The target is the UPF0235 protein H7X97_09920 from Verrucomicrobiota.

Target sequence: MFSFLQSHPDGVYLTVKVQPRSSSNQIGAPIGNALKIKVTAPPVDSAANQAVIEILSRRLDCPKSMIRLVNGQTSRIKTVYIQEFTVEMVVERLNLKAGPDSDEVPKETGGR

Starting nanobody, numbered sequentially rather than by an antibody scheme: EVQLVESGGGLVQAGGSLRLSCVASGIDISKTTTAWYRQPPGNERDWVATISKRFIFYADSVKGRFTVSRDNAKNTLYLQMNSLEPEDTATYYCWDQRSSIWGQGTLVTVSS

The two are predicted to dock like this:
């Protein structure tokens, strides 16, 4: 059970910790009660927020309209809501059981 | 009151096929997210597949072999299981996300 995932009747809340100005957009390891997300965007809050939605949309293979930033618009700790997903779908799509250092969305790696 | 009733389980040889049904009452399956889970003997319940209003998702272990569908007129969820393997032996449950209600389960046994 991941503390940064919370089931809701119509979707899932996900808590993320944003690391801006990274070399690539990627989903990082769980850290404390959040999932780390690295973004290339500068620390302008709207750009970082949009990057979070874009990487989650790509990794979850769902439209951006299903992902809503519900808290933390000006904070590195953000809460997003993912419509129509279950906790298990998020875990599977983000490869969270493979270990804490899920690497990059578009990168090939030596394992999966 | 929400009720989910699975049926269609049984004994089948490896390589065979079965279709499971889950008849729902007290909910409209066209407007909610429902899922199939399975519990192998002596093990924890594993996610199999989810069908939402807009999307269908599969666990990697069943992708390409199992197909989830629904018949909204009959308020019934289906799981078509092809190319069955002994590892697919489990009690199969349907589940409704909004109500968090489980069915009673239907046993599938795959013999070699």

Every structure and outcome here comes from a computational model of the interface, and none was measured at the bench.

## Step 1: F57G

The first edit, F57G, removed a ring in the binder's CDR2 that lay against the target's Phe85, Met89 and Arg93. The variant was predicted to associate far more readily than the starting design and became the baseline.

Gly57 only grazed Met89, but the binder's Thr50 now touched and hydrogen-bonded to the target's Thr86, and the backbone of its Ile56 bonded to the target's Arg93. The ring had probably been a wedge, keeping its neighbours from seating against the target.

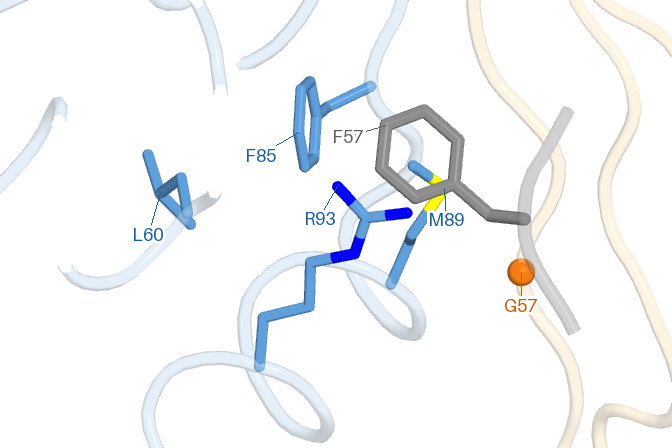
F57G near Phe85, Met89 and Arg93, with the old side chain in gray, the new one in orange and target residues in blue. The close-ups each come from a single predicted structure, whose polar contacts are dashed; some don't hold up in repeat predictions, and the text doesn't count them.

## Step 2: S52T

S52T added a methyl group to a CDR2 serine that sat against the target's Glu84 and hydrogen-bonded to it. The predicted result was a decline in binding.

Thr52 kept those interactions, and the binder's Thr33 gained a bond to the Glu84 backbone, but Thr50 lost its hold on the target's Thr86. Even a small increase in bulk here seems to shift the neighbouring contacts.

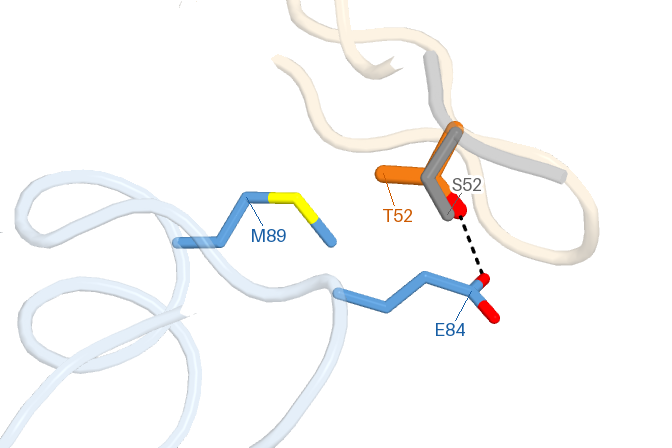
S52T beside the target's Glu84 and Met89.

## Step 3: Q97S

In CDR3, Q97S shortened a glutamine that rested on the target's Pro9 and hydrogen-bonded to the backbone of His8, Gly11 and Phe85. The model rated this a likely poorer binder than the baseline.

Ser97 bonded only to the backbone of the target's Asp10, and the binder's Arg98 lost its packing against Pro9. Glutamine's reach and its amide, both donor and acceptor, probably let it bridge separate stretches of target backbone as serine cannot.

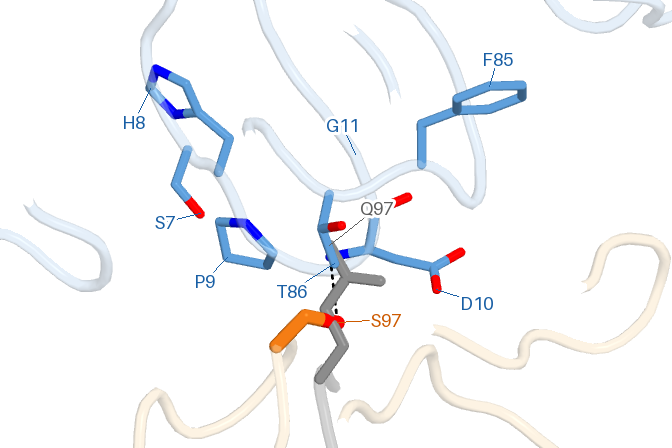
Q97S among target residues Ser7 to Gly11, Phe85 and Thr86.

## Step 4: R54P

R54P replaced a CDR2 arginine that lay against the target's Met66 and Glu84, holding the latter through a salt bridge and a backbone hydrogen bond. The computed verdict was a large loss.

The variant could not be placed reliably on the target, so its contacts are unknown. Proline gives up the positive charge and the backbone NH while constraining the loop, and any of these could have mattered.

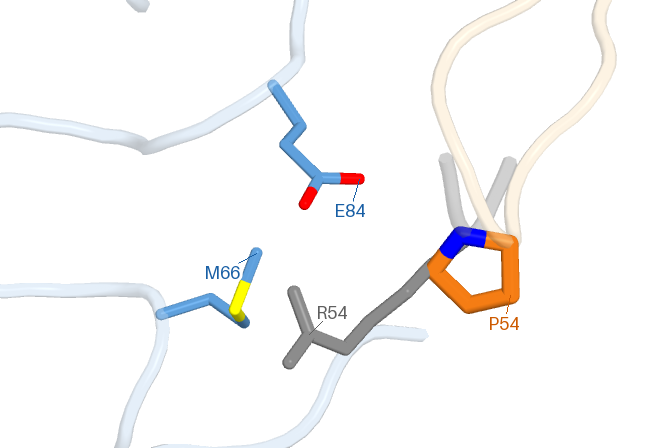
R54P laid onto the baseline's pose, near the target's Met66 and Glu84.

## Step 5: F55Y

F55Y put a hydroxyl on the CDR2 ring nestled among the target's Cys62, Pro63, Met66, Glu84 and Phe85. Predicted affinity worsened sharply.

Tyr55 touched the same residues, so the contacts do not explain the drop. One possibility is that this largely nonpolar patch accommodates a polar group poorly.

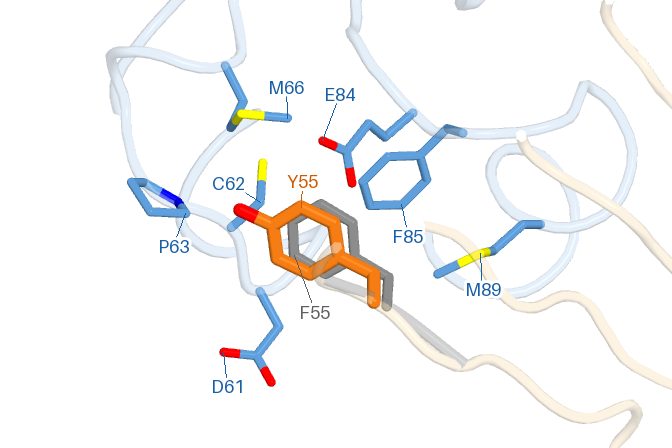
F55Y with the target's Cys62, Pro63, Met66, Glu84 and Phe85.

## Step 6: Q97W

Q97W placed an indole where the binder's glutamine met the target's Pro9 and bonded to the backbone of His8, Gly11 and Phe85. Against the baseline, the modelled hold was far looser.

No dependable binding arrangement emerged. Tryptophan is bulky and lacks the amide, and since serine also fell short, the site probably needs glutamine's particular length and bonding pattern.

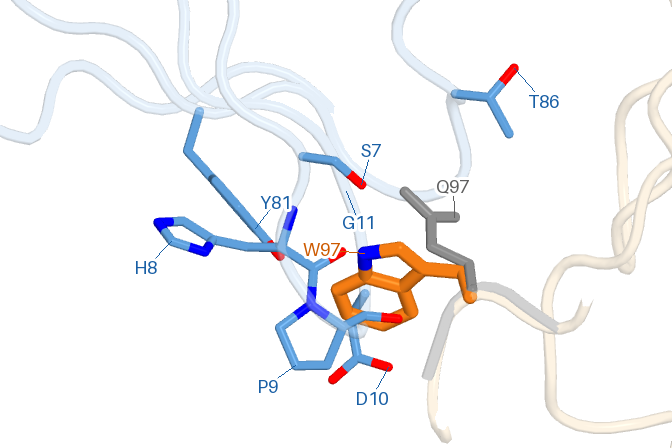
Q97W overlaid on the baseline's pose, near target residues Ser7 to Gly11, Tyr81 and Thr86.

## Step 7: R98L

The binder's Arg98, changed by R98L, formed a salt bridge with the target's Asp10 and lay against Pro9, with which it shared a backbone-to-backbone hydrogen bond. The variant was expected to associate much less readily.

Leu98 kept the packing but lost both polar interactions. Covering the proline was apparently not enough, and the charge pair may also help hold the two backbones together.

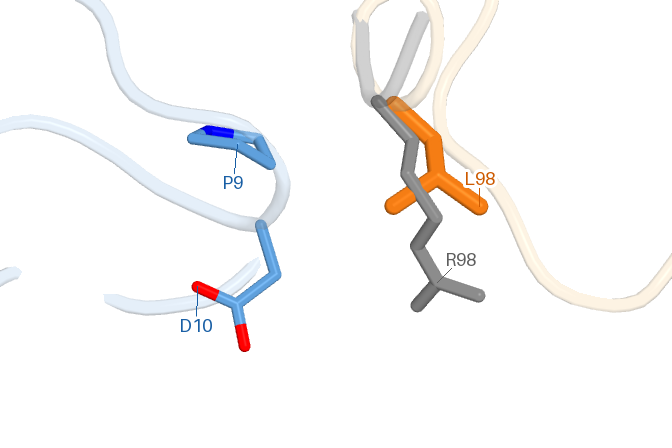
R98L next to the target's Pro9 and Asp10.

## Step 8: T50P

T50P altered the CDR2 threonine that hydrogen-bonded to the target's Thr86 and touched both it and Met89. Binding declined steeply in the prediction.

Pro50 kept only Met89. The binder's Trp47 came away from Met89 and its Phe55 from the target's Cys62 and Pro63, although Thr33 gained a bond to the backbone of the target's Glu84. Beyond removing the hydroxyl, proline probably distorted the strand leading into CDR2.

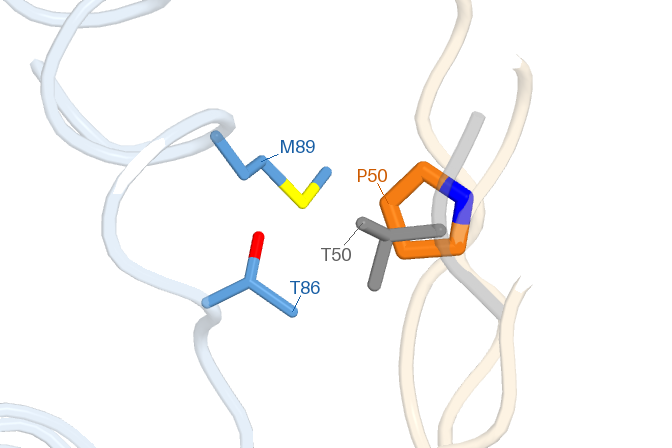
T50P facing the target's Thr86 and Met89.

## Step 9: S52N

S52N swapped the binder serine that touched and hydrogen-bonded to the target's Glu84 for an amide. This was likely a poorer binder than the baseline, according to the model.

Asn52 bonded to the Glu84 backbone, while the binder's Trp47 and Thr50 parted from the target's Met89 and Thr86, respectively. Both larger residues tried here cost the Thr50 contact, which suggests room for little more than serine.

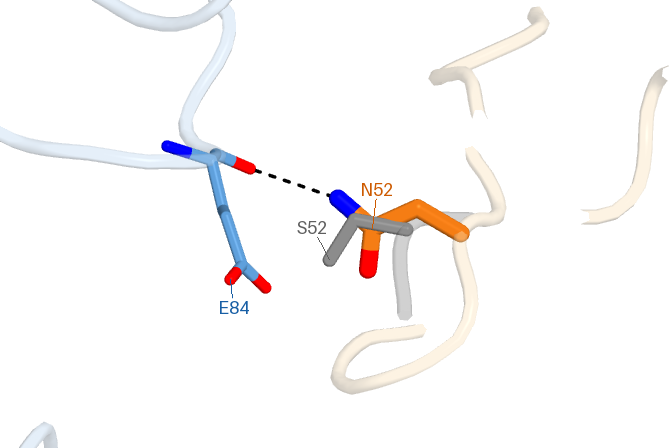
S52N beside the target's Glu84.

## Step 10: Y58N

Y58N removed a CDR2 ring that only brushed the target's Glu92. The predicted verdict was a loss.

Asn58 brushed Glu92 just as lightly. The binder's Asp60 gained a backbone bond to Glu92 and its Trp95 met the target's Thr86, but its Lys63 lost a salt bridge to Glu92 and its Lys53 a backbone bond to the target's Glu84. The effect looks indirect, perhaps because the ring supports the binder's own structure.

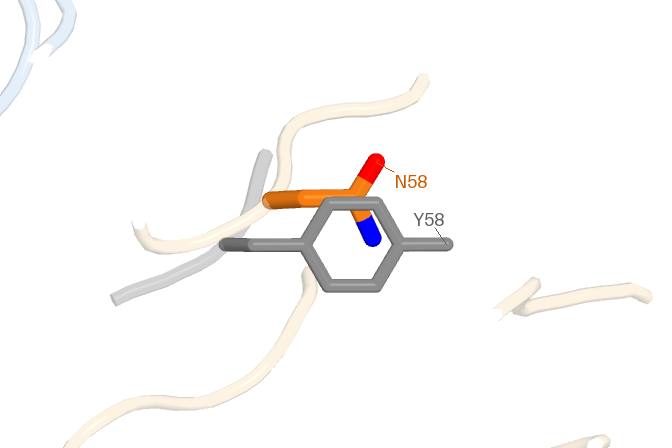
Y58N, with no target residue near enough to be drawn.

## Step 11: K53P

K53P replaced a CDR2 lysine that leaned on the target's Glu84 and bonded to it through the backbone. Computed affinity was maintained, and the baseline stayed as it was.

Pro53 still touched Glu84 but lost the bond, while the binder's Thr33 bonded to the Glu84 backbone and its Gln97 reached the target's Thr86. Either these gains compensated or the lysine contributed little.

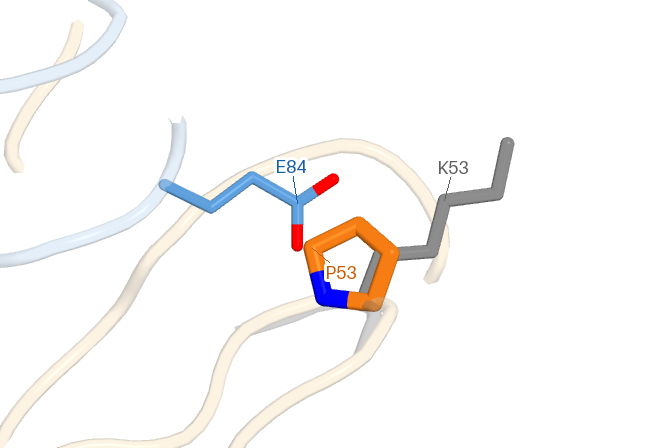
K53P against the target's Glu84.

## Step 12: W95Y

W95Y trimmed a CDR3 aromatic that made only glancing contact with the target's Ser7 and Thr86. The modelled hold was neither firmer nor looser, and the edit was not kept.

Tyr95 had no lasting contact with the target, and the binder's Gln97 again met Thr86. This position seems peripheral enough for either ring to serve.

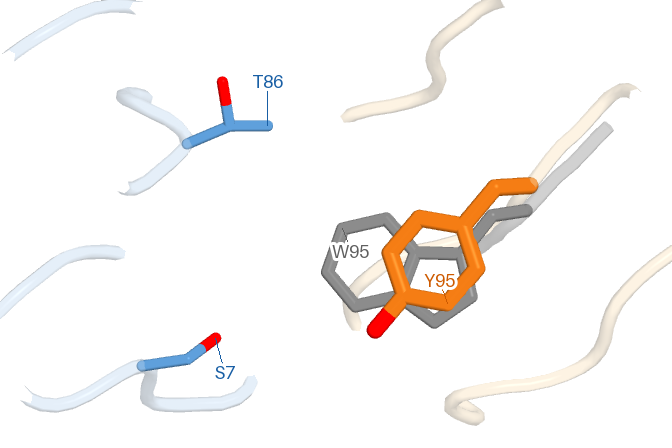
W95Y near the target's Ser7 and Thr86.

## Step 13: R54E

R54E reversed the charge of the binder arginine that touched the target's Met66 and paired with Glu84. The variant was predicted to associate far less readily.

The model found no trustworthy placement for it. A carboxylate facing Glu84 would turn attraction into repulsion, and together with the proline result this points to the positive charge as important.

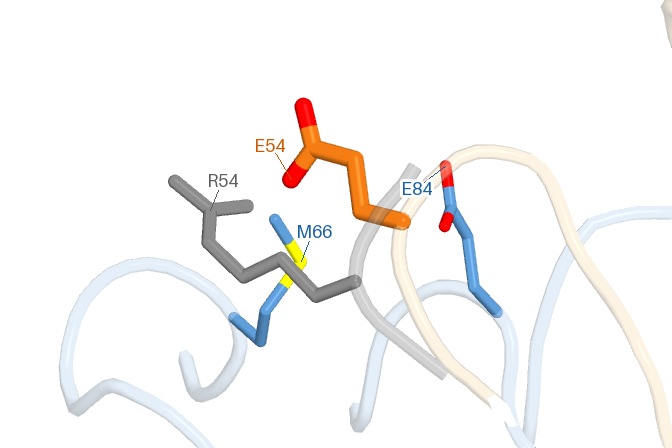
R54E with the target's Met66 and Glu84.

## Step 14: G57S

G57S restored a small side chain where the binder's glycine just skimmed the target's Met89. Predicted binding declined.

Ser57 gained a hydrogen bond to the target's Arg93, but the binder's Trp47 and Thr50 lost the target's Met89 and Thr86. Even serine seems to obstruct the close fit that glycine allowed.

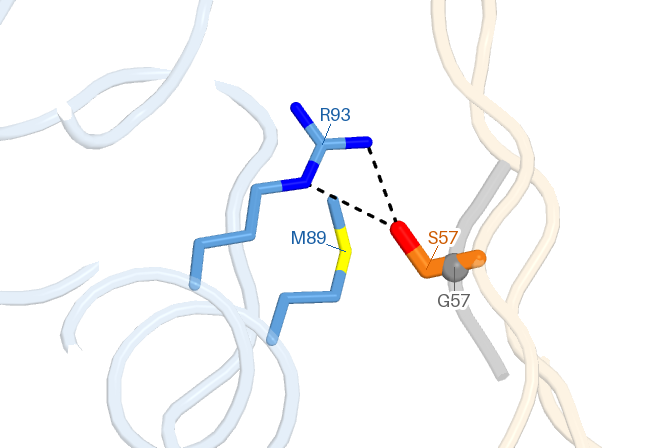
G57S near the target's Met89 and Arg93.

## Step 15: F55E

F55E put a carboxylate in place of the binder ring surrounded by the target's Cys62, Pro63, Met66, Glu84 and Phe85. The prediction was a much poorer binder.

Its position on the target was too uncertain to assign contacts. Glutamate would give up the ring's packing and bring negative charge near the target's Asp61 and Glu84. As with tyrosine, polarity appears unwelcome here.

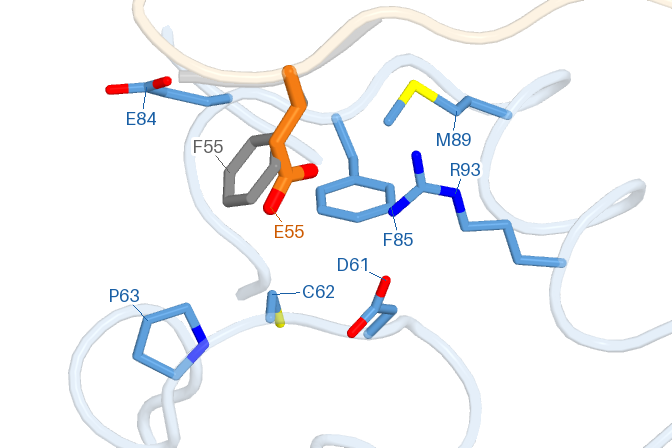
F55E superimposed on the baseline's pose, among target residues including Asp61, Cys62, Pro63, Glu84 and Phe85.

## Step 16: G57N

G57N introduced an amide at the binder glycine that grazed the target's Met89. The computed verdict was a heavy loss.

Asn57 lay against Met89 and hydrogen-bonded to the target's Glu92 and Arg93, yet the binder's Trp47 and Thr50 lost the same contacts as with serine. Phenylalanine, serine and asparagine all engaged the target more directly than glycine, and all lacked the bond from Thr50 to the target's Thr86. Glycine's value probably lies in the space it leaves, or in its backbone freedom.

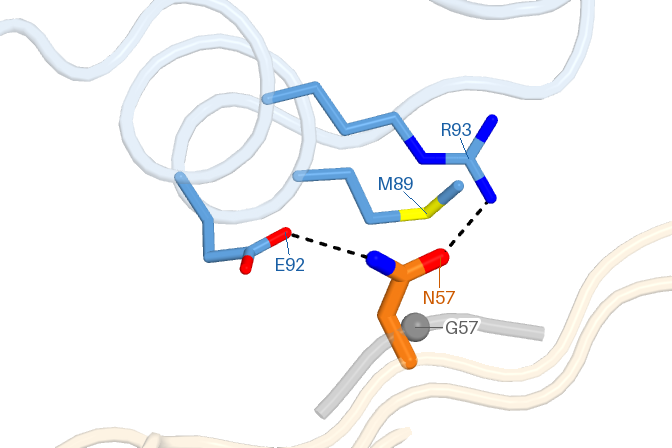
G57N with the target's Met89, Glu92 and Arg93.

## Step 17: Y58F

Y58F took the hydroxyl off the binder tyrosine that lightly touched the target's Glu92. Predicted affinity held steady, so the baseline was unchanged.

Phe58 made the same faint contact, and the binder's Gln97 picked up the target's Thr86. Set beside the asparagine result, this suggests that the ring matters and the hydroxyl is dispensable.

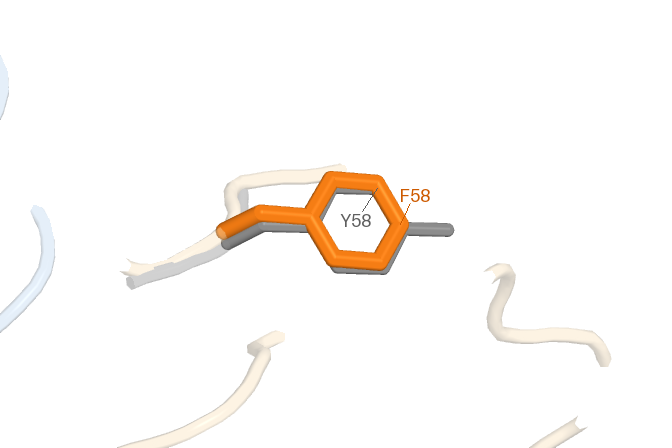
Y58F, with no target residue within drawing range.

## Step 18: T33V

In CDR1, T33V exchanged a hydroxyl for a methyl on a residue at the fringe of the target's Glu84 and Thr86. The modelled hold was firmer, and the variant became the baseline.

Val33 settled against Glu84, and the binder's Gln97 touched Thr86. The latter contact had also appeared in neutral steps, so the likelier explanation is valine's nonpolar packing, achieved with almost no change in size.

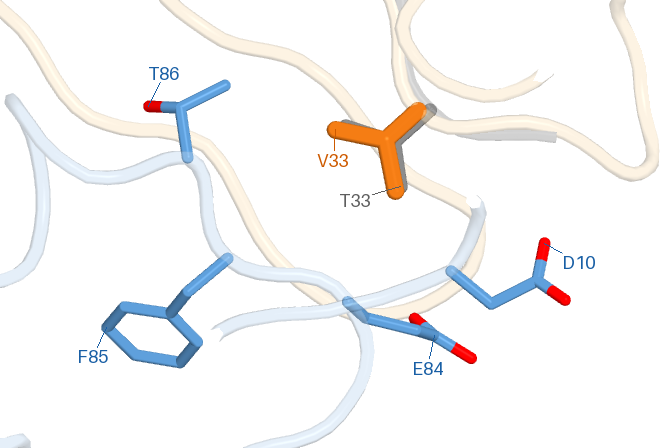
T33V near the target's Asp10, Glu84, Phe85 and Thr86.

## The resulting design

The best design carried T33V/F57G. It ranked far above the start in the predictions, with a confidently modelled interface.

Final sequence: EVQLVESGGGLVQAGGSLRLSCVASGIDISKTVTAWYRQPPGNERDWVATISKRFIGYADSVKGRFTVSRDNAKNTLYLQMNSLEPEDTATYYCWDQRSSIWGQGTLVTVSS

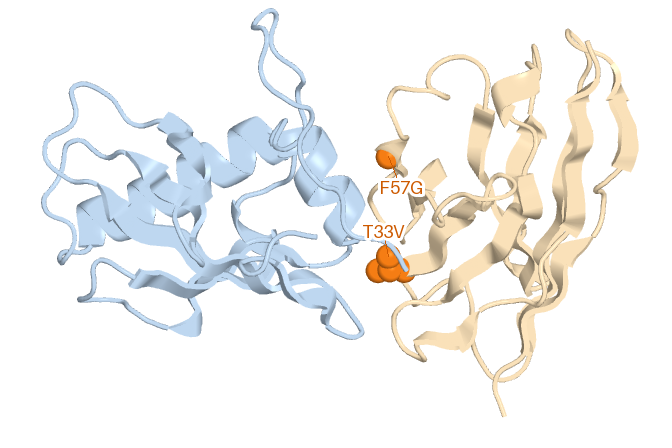
The whole final complex, with the target in pale blue, the binder in pale orange and the side chains changed from the start as orange spheres.

## What this target wants

The predictions favor a binder whose CDR2 sits close against the target's Glu84 to Thr86 loop and the helix bearing Met89 and Arg93. That means glycine at binder position 57, a small serine at 52, and Thr50 free to bond with the target's Thr86. Around the target's Glu84, they favor a positive arginine at binder position 54 and a nonpolar valine at 33, with an unsubstituted phenyl ring at 55 for the patch formed by the target's Cys62, Pro63, Met66 and Phe85.

In CDR3, they favor Gln97 to bridge the target's backbone and Arg98 to pair with its Asp10. The binder's framework residues Tyr37, Trp47 and Lys63 met the target's helix at Glu88, Met89 and Glu92, though none was tested. Binder position 53 tolerated proline, and 58 and 95 each accepted another aromatic.

The predictions argue against side chains at binder position 57, even ones that make new hydrogen bonds, and against extra bulk at 52, polar groups at 55, proline at 50, loss of the ring at 58, and loss of the amide at 97 or the positive charge at 54 or 98.